Mutating a nanobody against a GreA/GreB family elongation factor

The target is a GreA/GreB family elongation factor from Reinekea.

Target sequence: MNNPEITISSYDFDLISDLLDKMKSTEELEKLSAELDRANVVALKDLPGNIVAINSTVSFIIETTQKAFTYKLVTPKPKLEDGGLSIMSPIGSAIIGLSEGQTIEWPMSKGETVTVKITNVNHAERAQKLA

Starting nanobody, numbered sequentially along the chain: QVQLQESGGGLVQAGGSLRLSCAASGRSIRKYIVAWFRQTPGKEREFVAAIRVHDSRTLYADSVKGRLTISRGNAKNTVSLQMNVLKPDDTAVYYCAARNYRSSGDFDYWGQGTQVTVSS

Co-folded model of the target and the binder:
């Protein structure tokens, strides 16, 4: 199976590209850079509502435990709001551009991995800004 | 901001091939249109080919269609120009240039050029 391309708005594409140019490289950020190089870039108004994007609220579960998490994806900030998740963090960079229902393998400490499934993506704030 | 460095030029016999490379530093070129131009002494600089990096859409001058291919390079942050069935008329200094994919107008960033010489 070829690596699937992610779908990302031109707004997010430009912003993340600029952040990557300014930030010190890590393994996670190099993976994100590679994904952007293969991304399907669309206008913000054409971005499907089930795609993880900046300012979306994303819910996901760890499939083995069914433990659920909800975060709002945001740009890096010195002090994150409660429930905020930086798009440049290991988790944020791994889920940007994914769809509801997609899974990823997430490394845990001591070499273990877990399967994480995106269960909901909500773009309420983005819809308000566009209106 | 973006610095461009060409490589791969040289001397080749007519009918031969060369592969030029444009390596970028300073910023990722994913938001850029990268183009090749060429110039012979006493003539104006001539467009050769361009690629919009993020979706690989290409454009070619009529004079080079079917012989030259622009693509993303194998190395990170590079663009390549594969030049096949070279003719003496292809002799020129080849320049790599870049502009943001959302801008219009002239190219903002230029390399220093690499010489391609095709002998008969």
């Amino acid at each position: 199976m070829n690596n699937p391309e992610i779908t990302i708005s031109s707004y997010d594409f430009d912003l993340i590209s600029d952040l990557l140019d300014k930030m010190k490289s890590t393994e996670e950020l190099e993976k994100l850079s590679a994904e952007l190089d293969r991304a399907n870039v669309v206008a913000l108004k054409d971005l499907p509502g089930n795609i993880v994007a900046i300012n979306s609220t994303v819910s996901f579960i760890i499939e083995t435990t069914q433990k659920a998490f909800t975060y709002k994806l945001v740009t890096p900030k010195p002090k994150l709001e409660d429930g905020g998740l930086s798009i440049m963090s290991p988790i944020g960079s791994a889920i940007i551009g994914l769809s509801e229902g997609q899974t990823i393998e997430w490394p845990m400490s001591k070499g273990e991995t877990v399967t994480v499934k995106i269960t909901n993506v909500n773009h309420a704030e983005r819809a308000q800004k566009l209106a | 901001q973006v610095q461009l460095q060409e490589s791969g030029g040289g001397l080749v016999q007519a009918g031969g091939s060369l592969r030029l490379s444009c390596a970028a530093s300073g910023r990722s070129i994913r938001k850029y249109i990268v183009a090749w131009f060429r110039q012979t002494p006493g003539k104006e600089r001539e467009f050769v080919a361009a690629i919009r990096v993020h979706d690989s859409r290409t454009l070619y001058a009529d004079s080079v269609k079917g012989r030259l291919t622009i693509s993303r390079g194998n190395a990170k942050n590079t663009v390549s120009l594969q030049m096949n069935v070279l003719k003496p008329d292809d002799t020129a200094v080849y320049y790599c240039a870049a502009r943001n994919y959302r801008s219009s107008g002239d190219f903002d960033y230029w390399g220093q050029g690499t010489q391609v010489t095709v002998s008969s």

Every structure and every effect on binding described here is a computed prediction, not a measurement.

What does Y101N/R102W do to the starting design? Both residues sit in the nanobody's CDR3, where Y101 rests against target F13 and hydrogen-bonds to target D14, and R102 forms a salt bridge with that same aspartate.

Prediction: A loss, with no reliable placement on the target. Giving up both an aromatic contact and a charge pair is a plausible cause. The starting nanobody remains the working design, on which the next mutant is built.

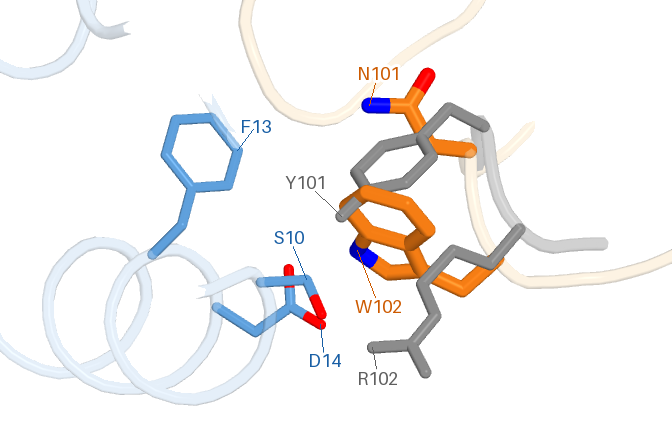
Y101N/R102W near target S10, F13 and D14, with old side chains in gray, new ones in orange and target residues in blue. Each close-up shows one of several predicted models, with close polar atoms joined by dashes; the discussion ignores those that don't recur across predictions.

How does R27I/R30N fare in CDR1? R27 lies against target D21. R30 contacts target F13, S17 and L36, hydrogen-bonds to S17 and S33, and pairs with the charge of D37.

Prediction: The calculation favors this mutant, which becomes the working design. I27 makes no lasting contact, while N30 touches target F13 and hydrogen-bonds to the backbone of L36, D37 and A39. The nanobody shifts: its S28 moves from target D21 to D37, and its K31 leaves target D14 and S17 and bonds to the backbone of S33. A short amide may fit this stretch of backbone better than arginine, though either mutation could contribute.

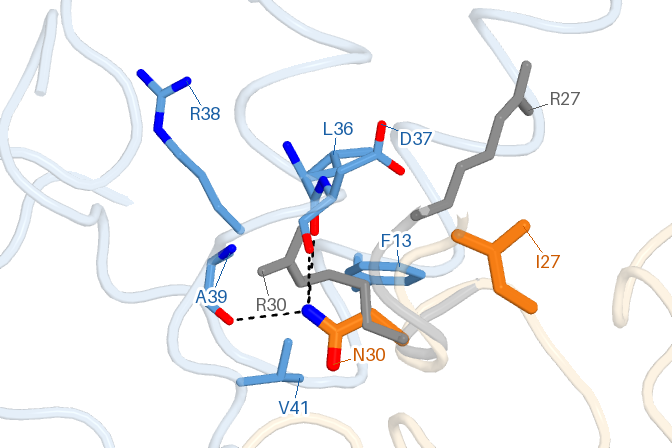
R27I/R30N with target F13, L36, D37 and A39.

What comes of K31G/R52P? In CDR1, K31 now lies against target F13, L36 and D37, with hydrogen bonds to S33 and a salt bridge to D37. R52, in CDR2, only grazes target D14.

Prediction: A large loss, and the mutant is dropped. No dependable bound structure emerges. Glycine removes everything the lysine side chain supplies, and proline may distort CDR2, so either could be responsible.

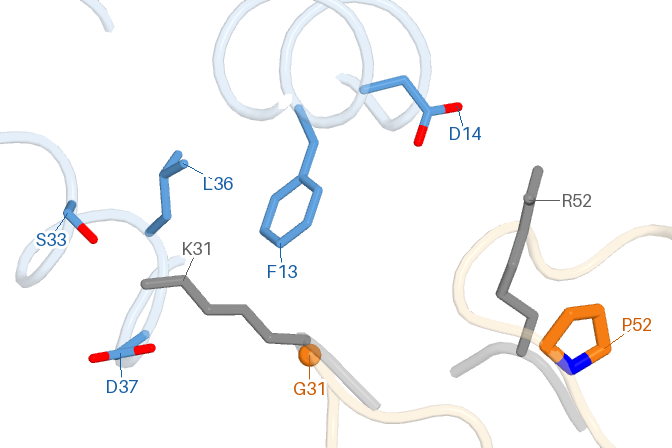
K31G/R52P with target F13, D14, S33, L36 and D37.

What if CDR2 takes H54Y/D55N? H54 sits against target S10, F13 and D14 and hydrogen-bonds to D14. Its neighbor D55 holds a negative charge close to that same acidic residue.

Prediction: The pair is strongly disfavored, its position on the target is uncertain, and the working design stands. Removing a charge from beside a like charge would ordinarily seem helpful, so the contacts do not readily explain this result.

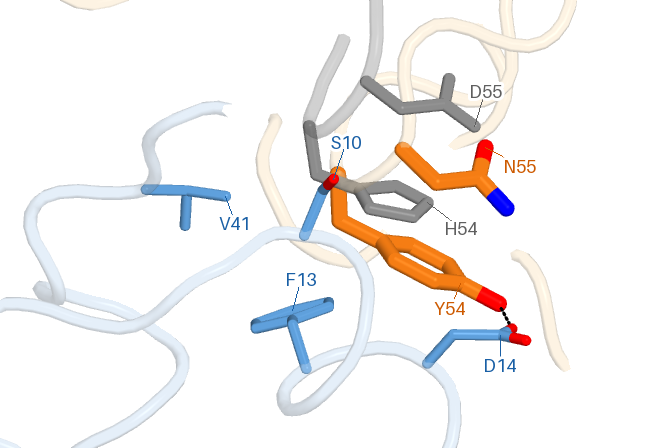
H54Y/D55N beside target S10, F13, D14 and V41.

How does the design respond to S28G/D108E? S28, in CDR1, touches target D37 and hydrogen-bonds to its backbone. D108, in CDR3, has no consistent contact with the target.

Prediction: A gain, and both mutations are carried forward. G28 only brushes target D37, E108 still has no steady partner, and nanobody Y101 loses a hydrogen bond to target S17. These contacts do not account for the gain. Glycine might let CDR1 adopt a more comfortable shape, but its effect cannot be separated from that of E108.

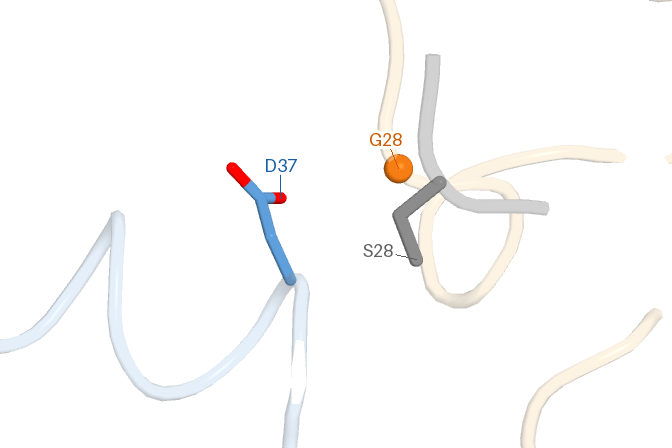
S28G next to target D37.

What happens with D55Y/Y101H? D55 in CDR2 sits near the like charge of target D14, while Y101 in CDR3 leans on target F13 and hydrogen-bonds to D14.

Prediction: The calculation strongly disfavors this mutant and finds no convincing way to seat it, so neither mutation is kept. The smaller, more polar histidine may cover target F13 less well, and tyrosine may be too bulky for position 55.

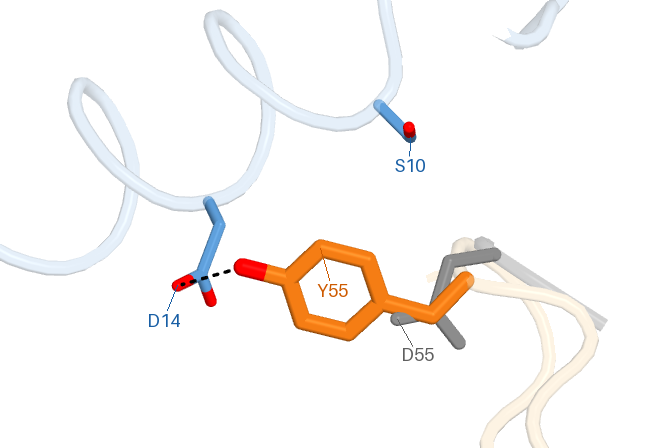
D55Y beside target S10 and D14.

What is the effect of G28R/Y101T? G28 in CDR1 makes only glancing contact with target D37, whereas Y101 engages both F13 and D14 on the target.

Prediction: A large loss, leaving the working design as it is. Arginine could in principle pair with target D37, but there is no trustworthy complex to support that. Threonine probably lacks the reach of tyrosine, and the loss of glycine may also restrict CDR1.

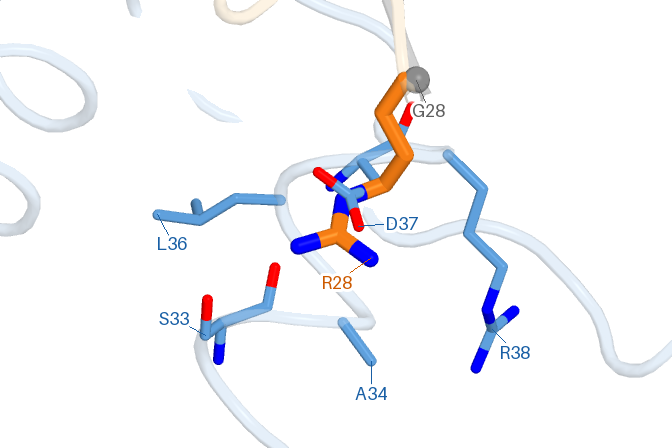
G28R with target S33, L36, D37 and R38.

Where does N30R/D55N lead? It returns arginine to CDR1 in place of the asparagine that touches target F13 and bonds to the backbone of L36, D37 and A39. It also neutralizes nanobody D55, near target D14.

Prediction: To a large loss, and the mutant is set aside. The nanobody sits differently, with R30 against target F13 and L36, hydrogen-bonded to S33 and salt-bridged to D37. N55 has no persistent contact. The new salt bridge may be a poor trade for the backbone bonds, although D55N has now appeared in two disfavored mutants and could share the blame.

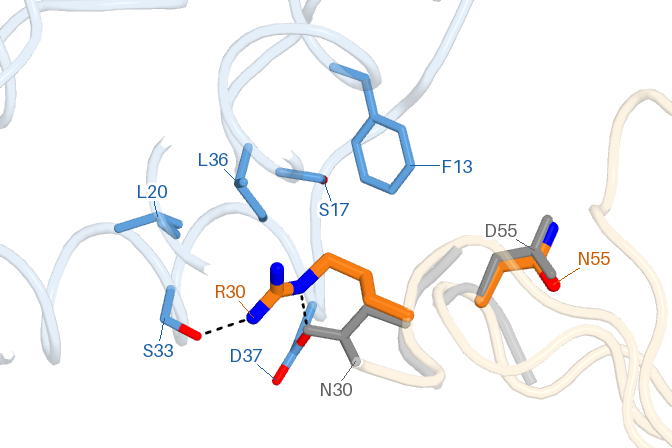
N30R/D55N with target F13, S33, L36 and D37.

How does N30T/H54L compare with the working design? N30 ties CDR1 to the target backbone at L36, D37 and A39. H54 in CDR2 covers target S10, F13 and D14, with a hydrogen bond to D14.

Prediction: It is heavily disfavored and is not kept. With no clear bound arrangement, the reasons are tentative: threonine may be unable to reproduce the amide's hydrogen bonds, and leucine offers no flat ring to set against the target helix.

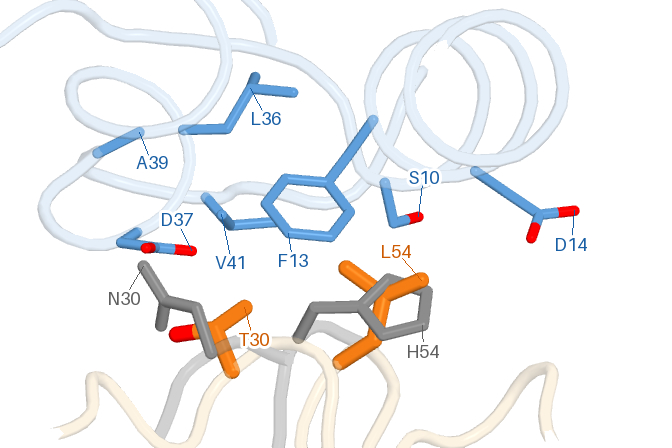
N30T/H54L among target S10, F13, D14, L36, D37 and A39.

What about N30R/Y101S? Both of the old residues touch target F13. N30 also bonds to the target backbone around D37, and Y101 to target D14.

Prediction: The loss is large, the placement is unresolved, and the working design stays. Serine keeps a hydroxyl but holds it much closer to the main chain, with no ring. Disturbing two neighbors of target F13 at once probably undermines the center of the interface.

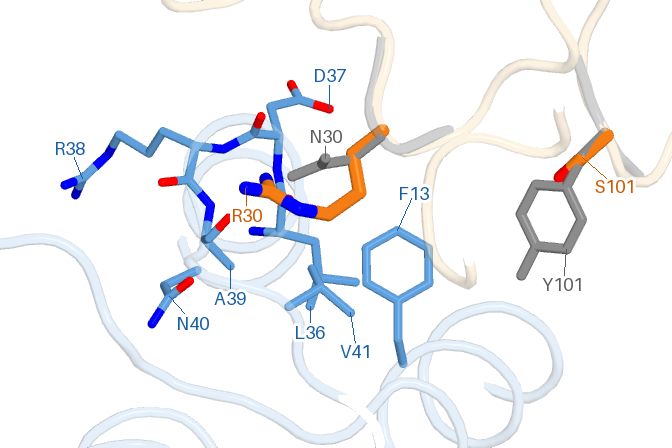
N30R/Y101S with target F13, L36, D37 and A39.

What does D55Y/R102N change? D55 lies near target D14. In the working design, R102 of CDR3 stretches along target S17, D18 and D21, forming salt bridges with D18 and D21.

Prediction: Strongly disfavored by the calculation, this mutant yields no credible complex and is discarded. A short, neutral asparagine seems ill suited to an acidic helix face that arginine can span. The tyrosine at position 55 may add a cost of its own.

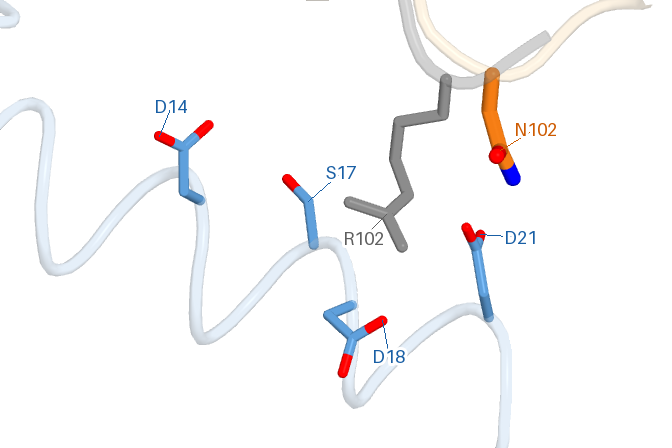
R102N facing target D14, S17, D18 and D21.

What follows from G28A/H54R? G28 in CDR1 skims target D37, and H54 in CDR2 fits against target S10, F13 and D14, hydrogen-bonding to the aspartate.

Prediction: A large loss with no settled binding position, so both mutations are left behind. Although arginine complements the charge of target D14, this spot may need a ring more than a positive charge. The methyl group added at position 28 could matter too.

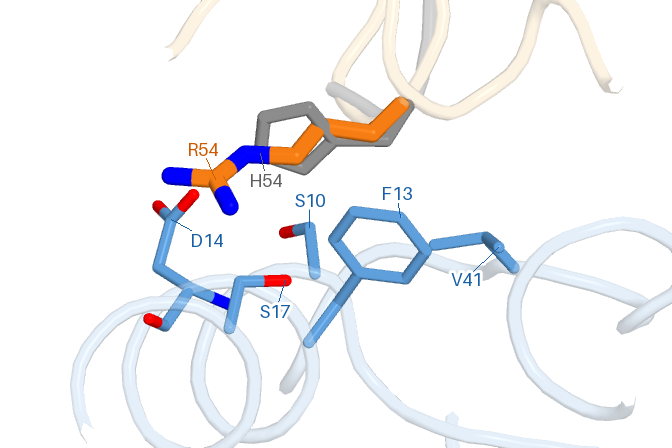
H54R near target S10, F13, D14 and S17.

How is N30R/Y101P received? It replaces the CDR1 amide that bonds to the backbone of target L36, D37 and A39, along with the CDR3 tyrosine that meets target F13 and D14.

Prediction: The calculation weighs heavily against it and cannot place it with confidence. The working design is unchanged. Proline removes the ring and hydroxyl and may bend CDR3, while arginine is probably too long for the niche that N30 occupies.

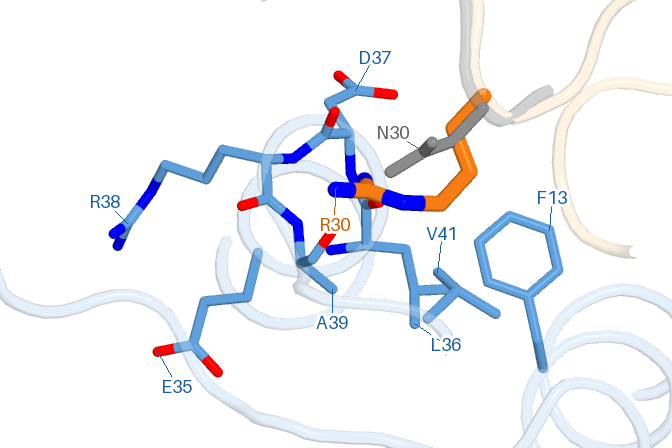
N30R with target F13, L36, D37, A39 and V41.

What if CDR2 instead carries H54Y/D55E? H54 contacts target S10, F13 and D14 and hydrogen-bonds to D14, while nanobody D55 sits close to that aspartate's like charge.

Prediction: A gain, making this the new working design. Y54 lies against the same target residues without the hydrogen bond, E55 lightly touches target S10, and nanobody R102 adds a salt bridge to target D14. Glutamate's extra length may keep the negative charge while steering it away from D14. Since H54Y is strongly disfavored alongside D55N, the choice at position 55 appears important, though that earlier mutant also lacks S28G/D108E.

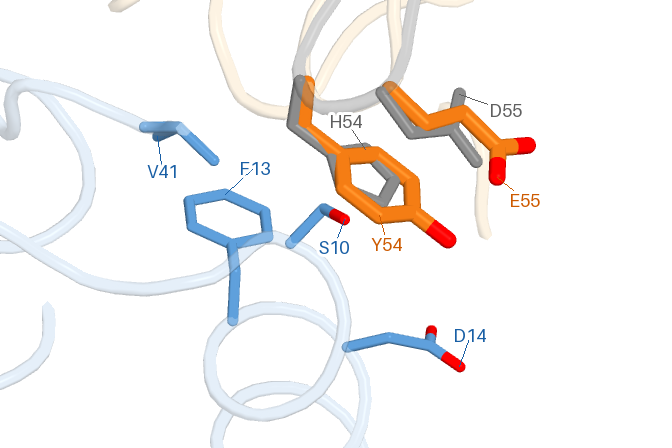
H54Y/D55E beside target S10, F13, D14 and V41.

What does G28S/Y101W bring? It restores serine where G28 of CDR1 just reaches target D37, and enlarges the ring of Y101, which touches target F13 and hydrogen-bonds to D14.

Prediction: A large loss, so it is not adopted. No reliable geometry is available to inspect. Tryptophan is aromatic, but its bulk and differently placed hydrogen-bond donor may not fit here, and serine may remove useful freedom from CDR1.

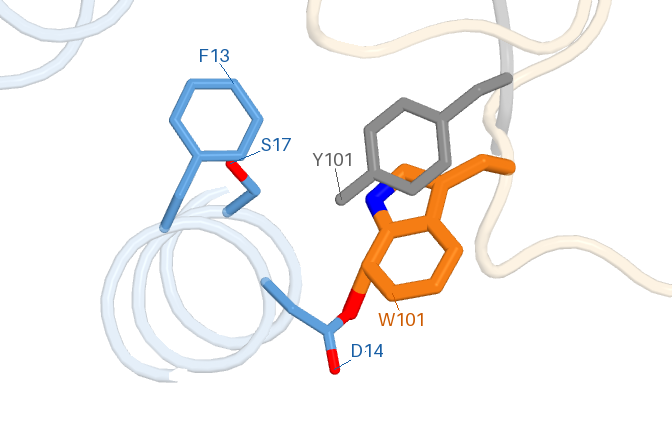
Y101W near target F13, D14 and S17.

How does Y54L/E55R turn out? In CDR2, Y54 rests on target S10, F13 and D14, and E55 has only marginal contact with target S10.

Prediction: It is strongly disfavored, with no well-defined complex, and the working design holds. Leucine again removes the ring at position 54. Arginine might look attractive near an acidic surface, yet every mutant without an acid at position 55 shows a predicted loss, always alongside a second mutation.

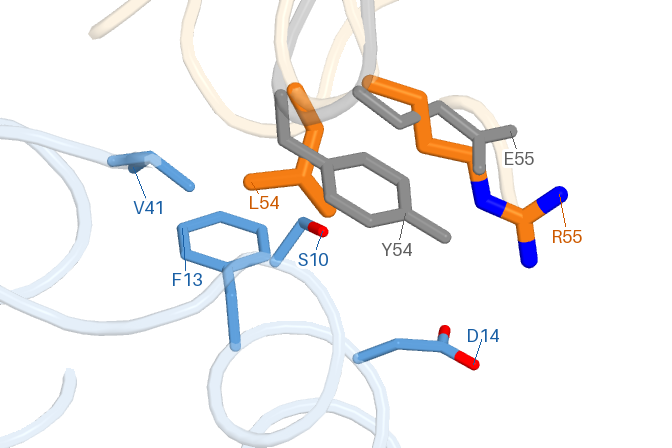
Y54L/E55R with target S10, F13, D14 and V41.

What is the result of G28A/Y101F? Alanine adds a methyl group where G28 grazes target D37. Phenylalanine keeps the CDR3 ring that meets target F13 and omits the hydroxyl of Y101, a hydrogen-bond partner of target D14.

Prediction: These small changes give a large loss and an uncertain placement, and neither is retained. This suggests that the tyrosine hydroxyl matters as well as the ring. However, every mutant that replaces G28 is also disfavored, so the hydroxyl's role is not isolated.

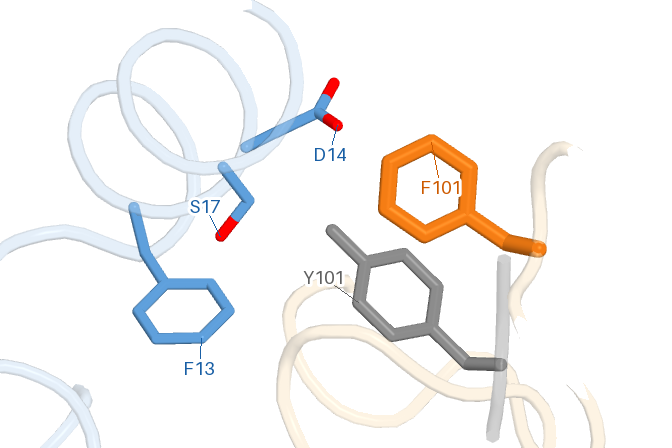
Y101F near target F13, D14 and S17.

What happens with N30R/R102L? N30 in CDR1 touches target F13 and bonds to the backbone of L36, D37 and A39. R102 in CDR3 runs along target S17, D18 and D21 and forms salt bridges with D14, D18 and D21.

Prediction: The calculation strongly disfavors the mutant and gives no dependable complex, so the working design is retained. Leucine cannot pair with the aspartates, and arginine likely disrupts the backbone bonds made from position 30.

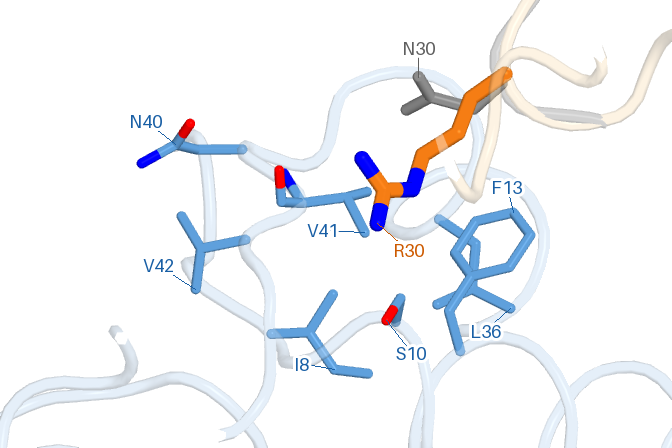
N30R with target S10, F13, L36 and V41.

The best design overall carries R27I/S28G/R30N/H54Y/D55E/D108E. It shows a large predicted gain over the start, and its interface is modelled with moderate confidence.

Final sequence: QVQLQESGGGLVQAGGSLRLSCAASGIGINKYIVAWFRQTPGKEREFVAAIRVYESRTLYADSVKGRLTISRGNAKNTVSLQMNVLKPDDTAVYYCAARNYRSSGDFEYWGQGTQVTVSS

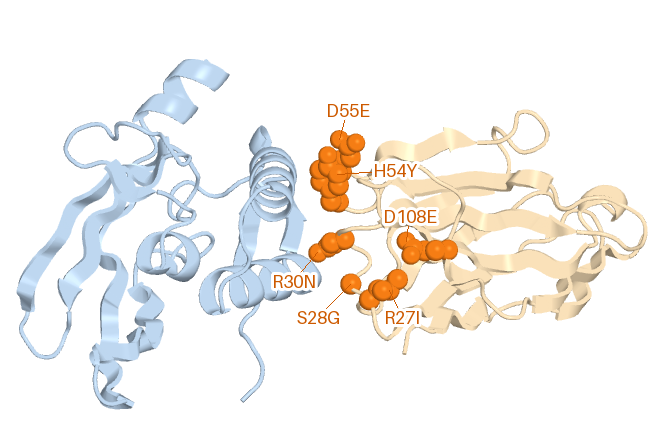
The whole final complex, with the target in pale blue, the nanobody in pale orange and the side chains that differ from the start as orange spheres.

What does this target want from a binder? The predictions favor surrounding target F13 while meeting the nearby acids and backbone with polar partners. In CDR1, that means a short amide at position 30 for the backbone of target L36, D37 and A39, and a lysine at 31 for target S33 and D37. In CDR2, they favor a ring at 54 over target S10, F13 and D14, best as tyrosine with glutamate at 55. In CDR3, they favor tyrosine at 101 for target F13 and D14, and a long, positive arginine at 102 for target D14, D18 and D21. Framework K76 adds a salt bridge to target E5.

The calculation disfavors mutants that put arginine or threonine at 30, leucine or arginine at 54, or asparagine, tyrosine or arginine at 55, as well as those that replace the nanobody's G28, K31, Y101 or R102. Because the mutations all come in pairs, each single-position preference is an inference. Together they suggest that adding positive charge is not enough for this acidic surface, and that each side chain also needs the length and shape to meet its partner.